Interviewer: The target is a Bradyrhizobium antitoxin Xre/MbcA/ParS-like toxin-binding domain-containing protein: MTRNEYVRHSKEHALSLLKAGRAHEAVAWMMTNMRVSPSFRIPREIHAIGICAAAANDAAGVRAYIEGFV

The starting antibody Fv, numbered sequentially along each chain, is: VH: EVQLVESGGGLVQPGGSLRLSCAASGYTSSVAEMHWVRQAPGKGLEWIGGIGIQNGGTIFSPKFKGRFTISADTSKNTAYLQMNSLRAEDTAVYYCAREELFTFEEYWGQGTLVTVSS VL: DIQMTQSPSSLSASVGDRVTITCRASSSNKYLSPHWYQQKPGKAPKLLIYSYNKLASGVPSRFSGSRSGTDFTLTISSLQPEDFATYYCQQDYGLDTFGQGTKVEIK

Modelled complex:
Amino acid sequence: MTRNEYVRHSKEHALSLLKAGRAHEAVAWMMTNMRVSPSFRIPREIHAIGICAAAANDAAGVRAYIEGFV
Amino acid sequence: EVQLVESGGGLVQPGGSLRLSCAASGYTSSVAEMHWVRQAPGKGLEWIGGIGIQNGGTIFSPKFKGRFTISADTSKNTAYLQMNSLRAEDTAVYYCAREELFTFEEYWGQGTLVTVSS
Amino acid sequence: DIQMTQSPSSLSASVGDRVTITCRASSSNKYLSPHWYQQKPGKAPKLLIYSYNKLASGVPSRFSGSRSGTDFTLTISSLQPEDFATYYCQQDYGLDTFGQGTKVEIK
């Protein structure tokens, strides 16, 4: 699986969790996949944005966090 | 408080295999990483690799890829390091570390000694 | 992957001295945010500084971290007897790597 496919699949699942109202789980899924990916890790400062949005019940903020990965 | 206990260290012949365990106790979450780090006598820290508890994904230092594998059993809250084709230079204390990703808390075990010698 | 070159490899200092230890990254990346660890003999490493300048829980304020370009610095403002240890930097952007360590000995 390429990095682009991995990121796309990770985003698709995270967005499905978000649409189901499971914002905390959506962030957990996205963060975990972007930290322990087949290719390399993404620094934790990037993920703080998603953590804070979920804590505030900010679904639009969580979506922006997820959609921001490339 | 999270506690980590490594086990499975000991004396092994060159060319042999060994499996280390790292059992976590206390409050833990599925949003965590488990890492293996080793330290040869009198030397520095060397990262081996890690596993994401939620997704089972692994990442390795290129030095160890192919000889070492990492797995986890979430039902036992335990991570494993499988080491194959061991050599004298693999003699070290092997630490496990757990990073809780939402809180940035980090926990280390006390290490287990692996000696590869005749 | 990014290599961290740590200097010095060892130093001796007196209680009360200001001590600095540097890690240099092999390439420039604005997202580099290395961590700093303290390790005492026979013990596991202990996190001191995360994200290059944030103090870990329970760590005394005499420890601080800073960045200048690709150089990351750990500073101990007034060395205490309990600070005798080996210090490591670690980065985790991409693959994890540790610096080779700096042994601080109390004179």
């Amino acid at each position: 699986m390429t990095r682009n496919e991995y990121v796309r699949h990770s985003k698709e699942h995270a967005l499905s969790l978000l649409k189901a109202g499971r914002a905390h789980e959506a962030v957990a899924w996205m963060m975990t996949n972007m930290r322990v990916s087949p290719s390399f890790r993404i620094p934790r400062e990037i993920h703080a944005i998603g953590i804070c949005a979920a804590a505030a019940n900010d679904a639009a903020g969580v979506r922006a966090y997820i959609e921001g990965f490339v | 408080e999270v506690q980590l206990v490594e086990s499975g260290g000991g004396l092994v012949q060159p060319g042999g295999s060994l499996r280390l365990s790292c059992a976590a106790s206390g409050y833990t979450s599925s949003v965590a990483e488990m890492h293996w780090v080793r330290q040869a006598p009198g030397k520095g820290l060397e990262w081996i690799g890690g596993i994401g508890i939620q997704n089972g994904g692994t990442i390795f230092s290129p030095k160890f890829k192919g000889r070492f594998t990492i797995s986890a059993d979430t039902s036992k809250n335990t991570a494993y390091l499988q080491m194959n084709s061991l050599r004298a230079e693999d003699t070290a204390v092997y630490y496990c570390a757990r990073e809780e990703l939402f809180t940035f808390e980090e926990y280390w075990g006390q290490g287990t000694l692996v000696t590869v010698s005749s | 992957d990014i290599q961290m070159t740590q200097s010095p490899s060892s130093l001796s200092a007196s209680v009360g001295d200001r001590v600095t230890i540097t890690c240099r990254a092999s390439s420039s990346n604005k997202y580099l945010s290395p961590h700093w660890y303290q390790q005492k003999p026979g013990k596991a490493p202990k996190l001191l500084i995360y994200s290059y300048n944030k103090l870990a829980s329970g760590v005394p304020s005499r420890f601080s971290g800073s960045r200048s370009g690709t150089d990351f610095t750990l500073t101990i403002s007034s060395l205490q007897p309990e600070d005798f240890a080996t210090y490591y930097c670690q980065q985790d952007y991409g693959l994890d790597t540790f610096g080779q360590g700096t042994k601080v000995e109390i004179k």

Designer: All structures and binding changes here are computed predictions, not measurements.

Interviewer: Take VH L101V/F102L. In CDR-H3, Leu101 rests against target Met31 and Arg35, and Phe102 against His24, Val27, Ala28, Met31 and Ile51. Is this mutant a weaker or stronger partner?

Designer: Weaker, the prediction says, so the starting design remains the current lead. No reliable bound structure emerges. Both side chains shrink, perhaps underfilling a largely hydrophobic patch.

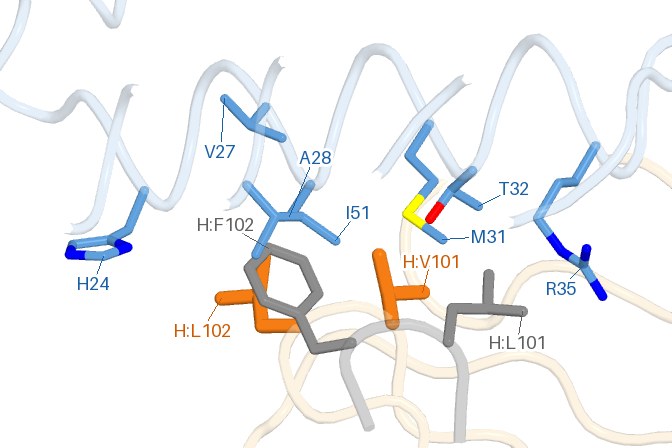
VH L101V/F102L near target Met31, Arg35 and Ile51, with old side chains gray, new ones orange and target residues blue. Only one of the repeated predictions is pictured each time, with dashes for its possible hydrogen bonds; the description keeps to bonds found in a majority of the models.

Interviewer: In VH S30N/M34I, neither original CDR-H1 residue steadily touches the target. Is binding increased, decreased or unchanged?

Designer: Predicted binding increases, and this becomes the current lead. The new residues make no steady contact either, but VH Asn55 gains a hydrogen bond to the target's Val36 backbone. Either mutation might act indirectly by adjusting the loops.

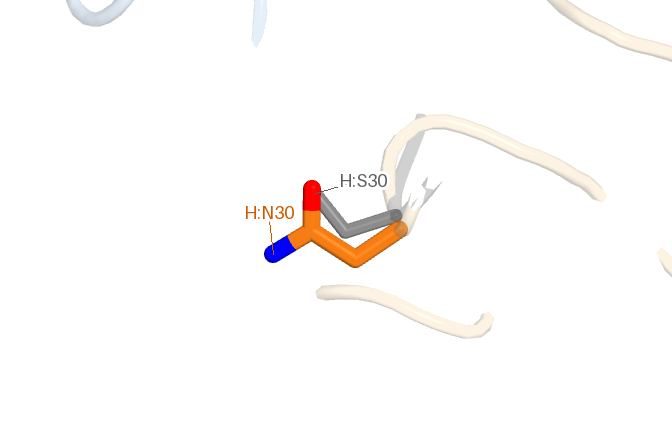
VH S30N, with no target residue close enough to draw.

Interviewer: VH Glu33 touches target Val36 and forms salt bridges with Arg35 and Arg41, while VL Ser33 hydrogen-bonds to target Glu45. Does VH E33R with VL S33A improve or worsen binding?

Designer: It worsens predicted binding greatly, leaving the placement uncertain. An arginine facing arginines should be repelled, and alanine lacks serine's hydroxyl, so both could contribute.

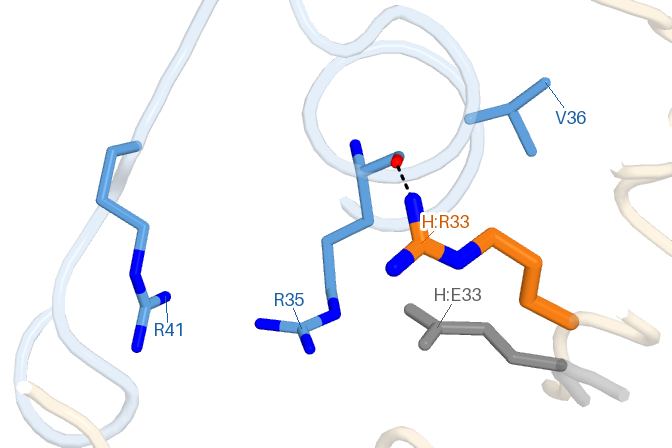
VH E33R with target Arg35, Val36 and Arg41.

Interviewer: Consider VH G57Y/F102G. Gly57, in CDR-H2, grazes target Val36, and Phe102 covers the patch around Met31. Does this retain, exceed or fall short of the current lead's binding?

Designer: It falls far short in the model, with no dependable docking. Removing the ring probably strips away hydrophobic contact, though this pair cannot separate the mutations.

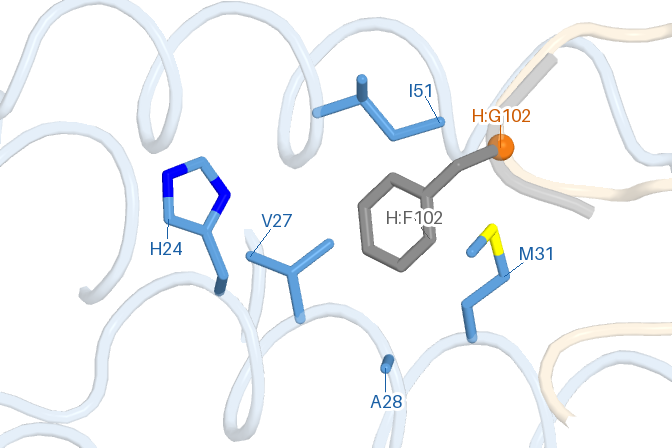
VH F102G with target His24, Val27, Ala28, Met31 and Ile51.

Interviewer: VH G52D/F102M changes that phenylalanine and a CDR-H2 glycine lying lightly against target Thr32 and Val36. Weaker or stronger?

Designer: Much weaker, as computed, and again the complex is uncertain. Aspartate may crowd a tight spot, and flexible methionine may substitute poorly for a flat ring.

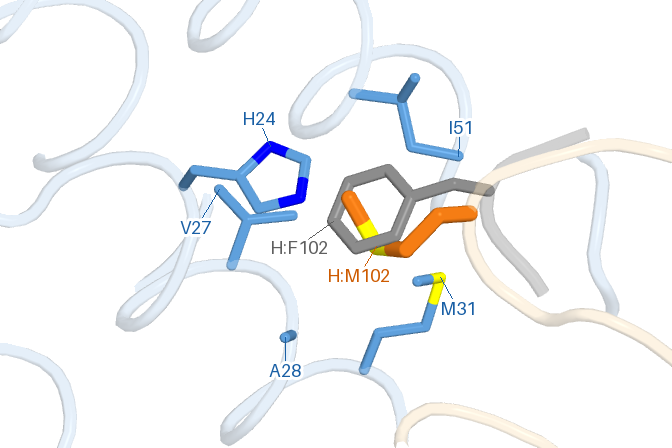
VH F102M laid onto the earlier design's pose, near target Val27, Met31 and Ile51.

Interviewer: How would you classify VH G57Y alone, at the glycine that brushes target Val36?

Designer: As an increase in predicted binding, so it is carried forward. Tyr57 lies against target Tyr6, Val36 and Pro38, although VH Leu101 loses touch with Arg35. A side chain here apparently reaches unused surface. That also points to F102G as the trouble in the earlier pair.

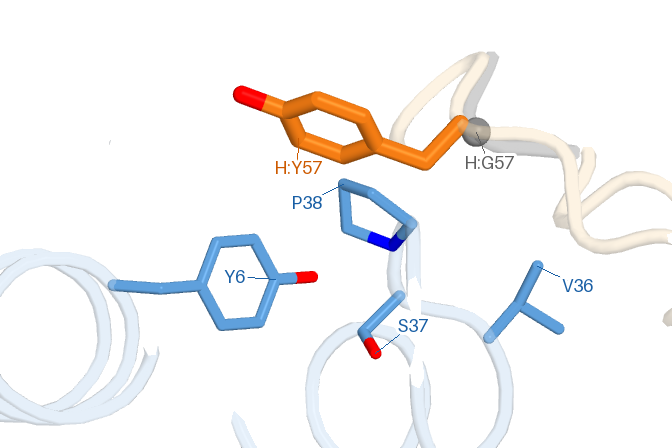
VH G57Y with target Tyr6, Val36, Ser37 and Pro38.

Interviewer: Does VH F102L alone, at the ring spanning target His24, Val27, Ala28, Met31 and Ile51, help or hurt?

Designer: It hurts modelled binding badly. Leucine keeps only Met31 and Ile51, and a new contact between VH Phe104 and target Ala48 does not compensate. Hydrophobicity seems insufficient without the ring's breadth.

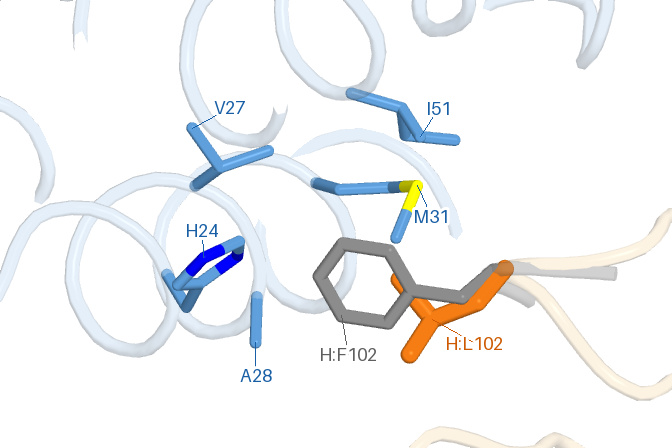
VH F102L with target His24, Val27, Ala28, Met31 and Ile51.

Interviewer: Now VH Y57N with VL N29D. Tyr57 touches target Tyr6, Val36 and Pro38; Asn29, in CDR-L1, has no steady partner. How does this compare with the current lead?

Designer: It exceeds it in predicted binding and takes its place. Asn57 still touches Val36 and hydrogen-bonds to its backbone and to Tyr6. VH Ile59 picks up Pro38, while VL Ser33 loses its packing against target Glu45. Position 57 seems able to use either ring contact or hydrogen bonds. VL Asp29 makes no steady contact, but may still share the credit.

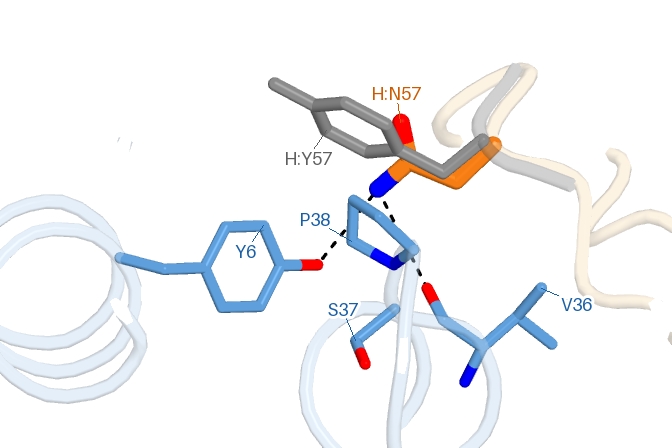
VH Y57N with target Tyr6, Val36, Ser37 and Pro38.

Interviewer: VH Leu101 now meets target Met31 and Thr32, and VL Tyr93, in CDR-L3, meets Pro43. Is VH L101P with VL Y93W weaker or stronger?

Designer: Far weaker, by prediction. Trp93 adds target Ile42 and Ile46, but Pro101 keeps only Met31. Contacts shift elsewhere too, with VH Gln54 and Asn57 losing hydrogen bonds to target Thr32 and Val36. Proline may distort its loop, or tryptophan may nudge the target aside.

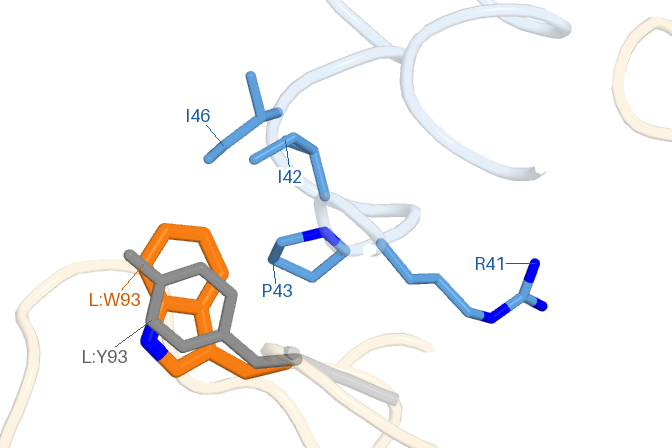
VL Y93W with target Arg41, Ile42, Pro43 and Ile46.

Interviewer: VL Gly94 makes a backbone-to-backbone hydrogen bond with target Arg41. What is the effect of VL G94T?

Designer: A large decrease in computed binding. That bond disappears, and VH Ile59 loses target Pro38 and Ser39, despite some gains elsewhere. Glycine probably permits a backbone shape or close approach that threonine cannot.

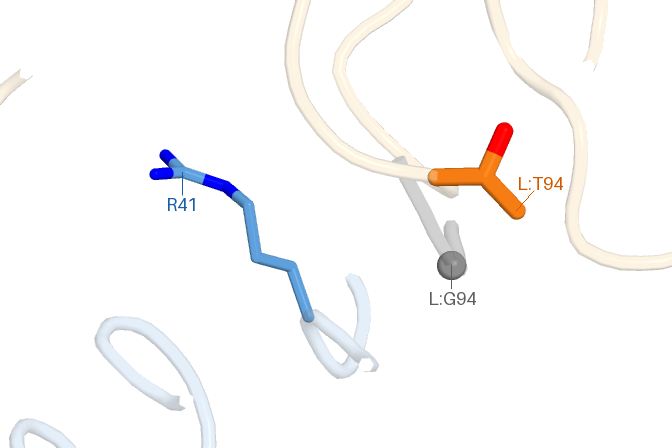
VL G94T with target Arg41.

Interviewer: VH Gln54, in CDR-H2, lies against target Ala28, Trp29 and Thr32, hydrogen-bonding to the threonine. Does VH Q54L improve or worsen things?

Designer: It improves predicted binding and becomes the current lead. Leucine keeps the same neighbours without the hydrogen bond. This largely nonpolar helix face seems to reward a well-fitting hydrophobic side chain more.

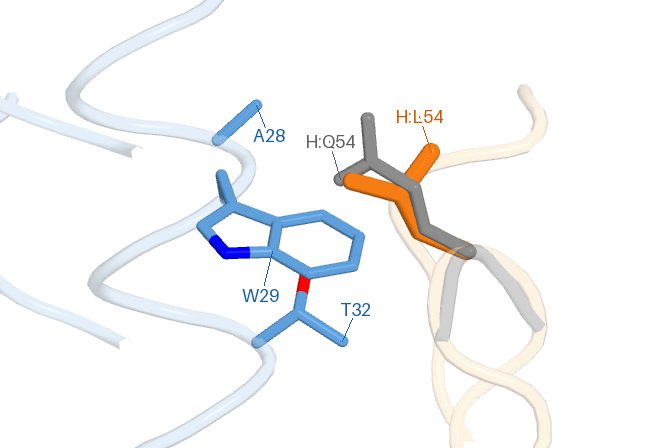
VH Q54L with target Ala28, Trp29 and Thr32.

Interviewer: VH E33D/L54I changes that leucine and the glutamate bridging target Arg35 and Arg41. Does it match, exceed or fall short of the current lead?

Designer: It is predicted to fall far short. Ile54 keeps target Ala28, Trp29 and Thr32, but Asp33 touches only Val36 and loses its salt bridges, although VH Glu99 gains one to Arg41. Aspartate has the same charge but is probably too short.

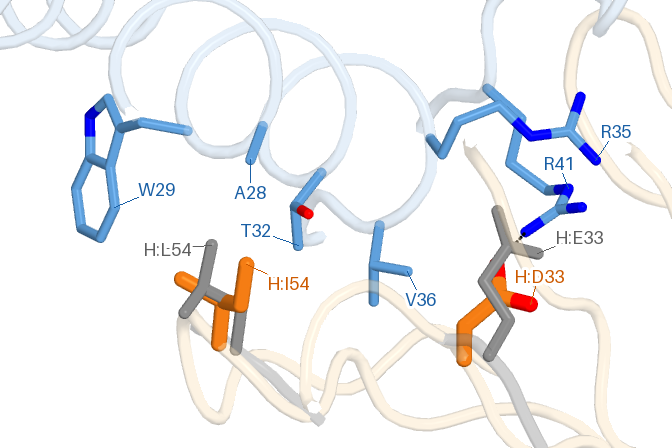
VH E33D/L54I with target Trp29, Thr32, Arg35 and Arg41.

Interviewer: VH Ile59 lies along the target loop from Pro38 to Arg41, and VL Tyr31 touches Ile46. Is VH I59G with VL Y31W a weaker or stronger partner?

Designer: Much weaker in the model. Trp31 adds target Pro43, but Gly59 only skims Val36 to Pro38, and VH Asn55 and Asn57 lose their bonds to the Val36 backbone. Isoleucine may brace this region, though the tryptophan could also be responsible.

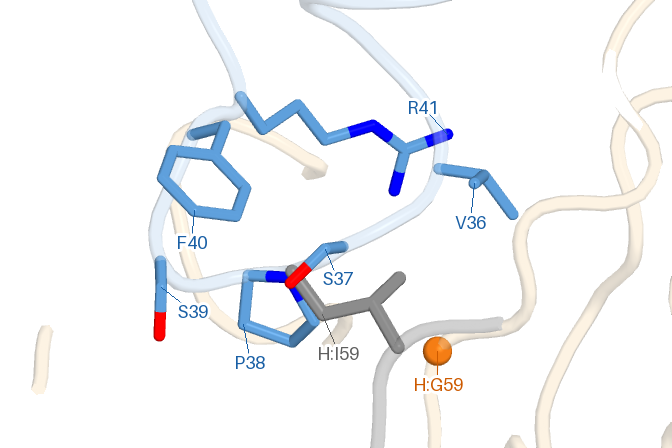
VH I59G with the target loop from Val36 to Arg41.

Interviewer: Classify VH G52L, at the glycine just touching target Thr32 and Val36.

Designer: Predicted binding drops sharply, and no trustworthy complex forms. Together with the aspartate mutant, this suggests there is little room for a side chain.

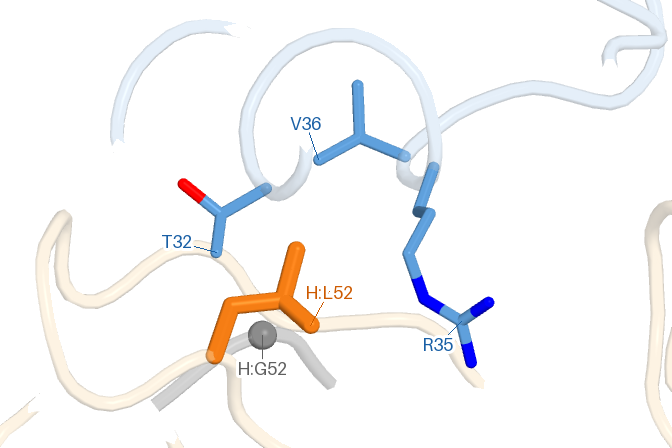
VH G52L with target Thr32, Arg35 and Val36.

Interviewer: VL G94D puts an acid at the glycine bonded to target Arg41's backbone. Better or worse?

Designer: Far worse, as modelled. Asp94 makes no steady contact. VL Asp92 engages Arg41, but VH Ile59 loses target Pro38, Ser39 and Phe40. As with threonine, glycine's geometry seems to be what is missing, even with a complementary charge.

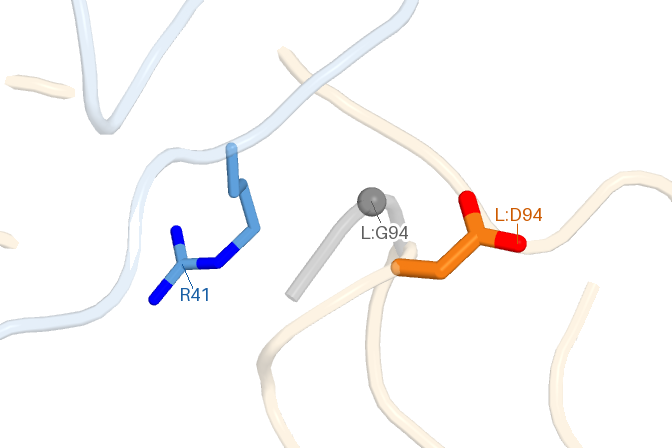
VL G94D with target Arg41.

Interviewer: And VH L54I alone, where leucine covers target Ala28, Trp29 and Thr32? Does it retain the current lead's binding?

Designer: It falls short in the prediction. Ile54 loses Thr32, and VH Ile59 loses target Pro38. Branching nearer the backbone may fit less well. The loss is milder than with E33D included, suggesting that the aspartate does harm of its own.

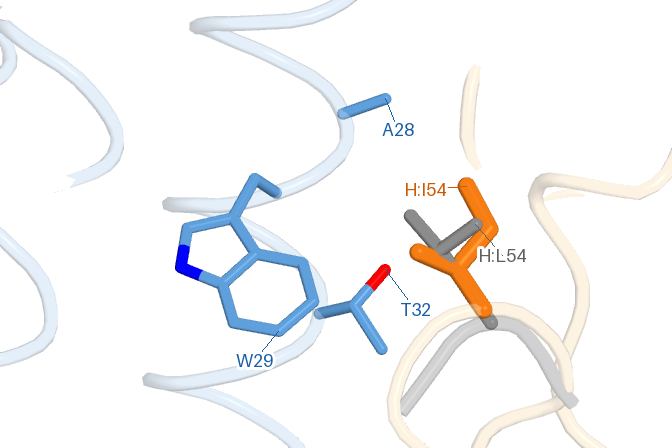
VH L54I with target Ala28, Trp29 and Thr32.

Interviewer: Which design is best overall?

Designer: The one carrying VH S30N/M34I/Q54L/G57N and VL N29D. Its interface is confidently modelled, and its predicted binding is far better than at the start: VH: EVQLVESGGGLVQPGGSLRLSCAASGYTSNVAEIHWVRQAPGKGLEWIGGIGILNGNTIFSPKFKGRFTISADTSKNTAYLQMNSLRAEDTAVYYCAREELFTFEEYWGQGTLVTVSS VL: DIQMTQSPSSLSASVGDRVTITCRASSSDKYLSPHWYQQKPGKAPKLLIYSYNKLASGVPSRFSGSRSGTDFTLTISSLQPEDFATYYCQQDYGLDTFGQGTKVEIK

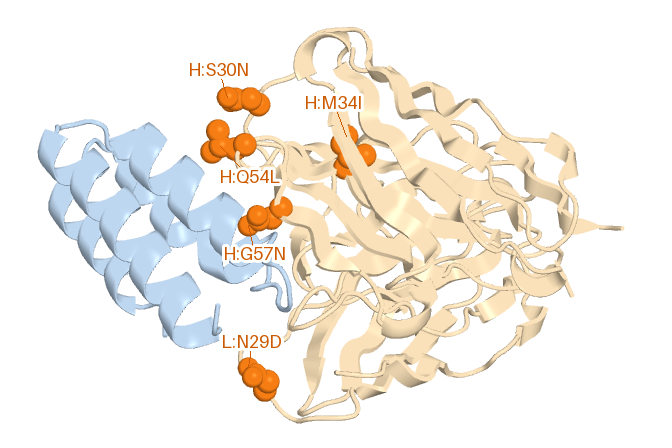
The final complex, with the target pale blue, the binder pale orange and side chains that differ from the start as orange spheres.

Interviewer: What does this target want from a binder?

Designer: The predictions favor a broad aromatic ring at VH 102, over the target's Met31 patch, and leucine at VH 54, against Ala28, Trp29 and Thr32. At VH 57 they favor a side chain reaching target Tyr6 and Val36, with asparagine in the best design. VH Ile59 and Leu101 look worth keeping, though each was changed only in pairs.

The target's arginines are met by acids: VH Glu33 bridges Arg35 and Arg41, supported by VH Glu99 and VL Asp92 at Arg35 and VL Asp96 at Arg41. VH Glu99 and Glu106 also pair with Arg44. Those supporting positions were never varied.

The predictions argue against shrinking VH Phe102, shortening or reversing the charge of VH Glu33, and adding side chains at VH Gly52 or VL Gly94.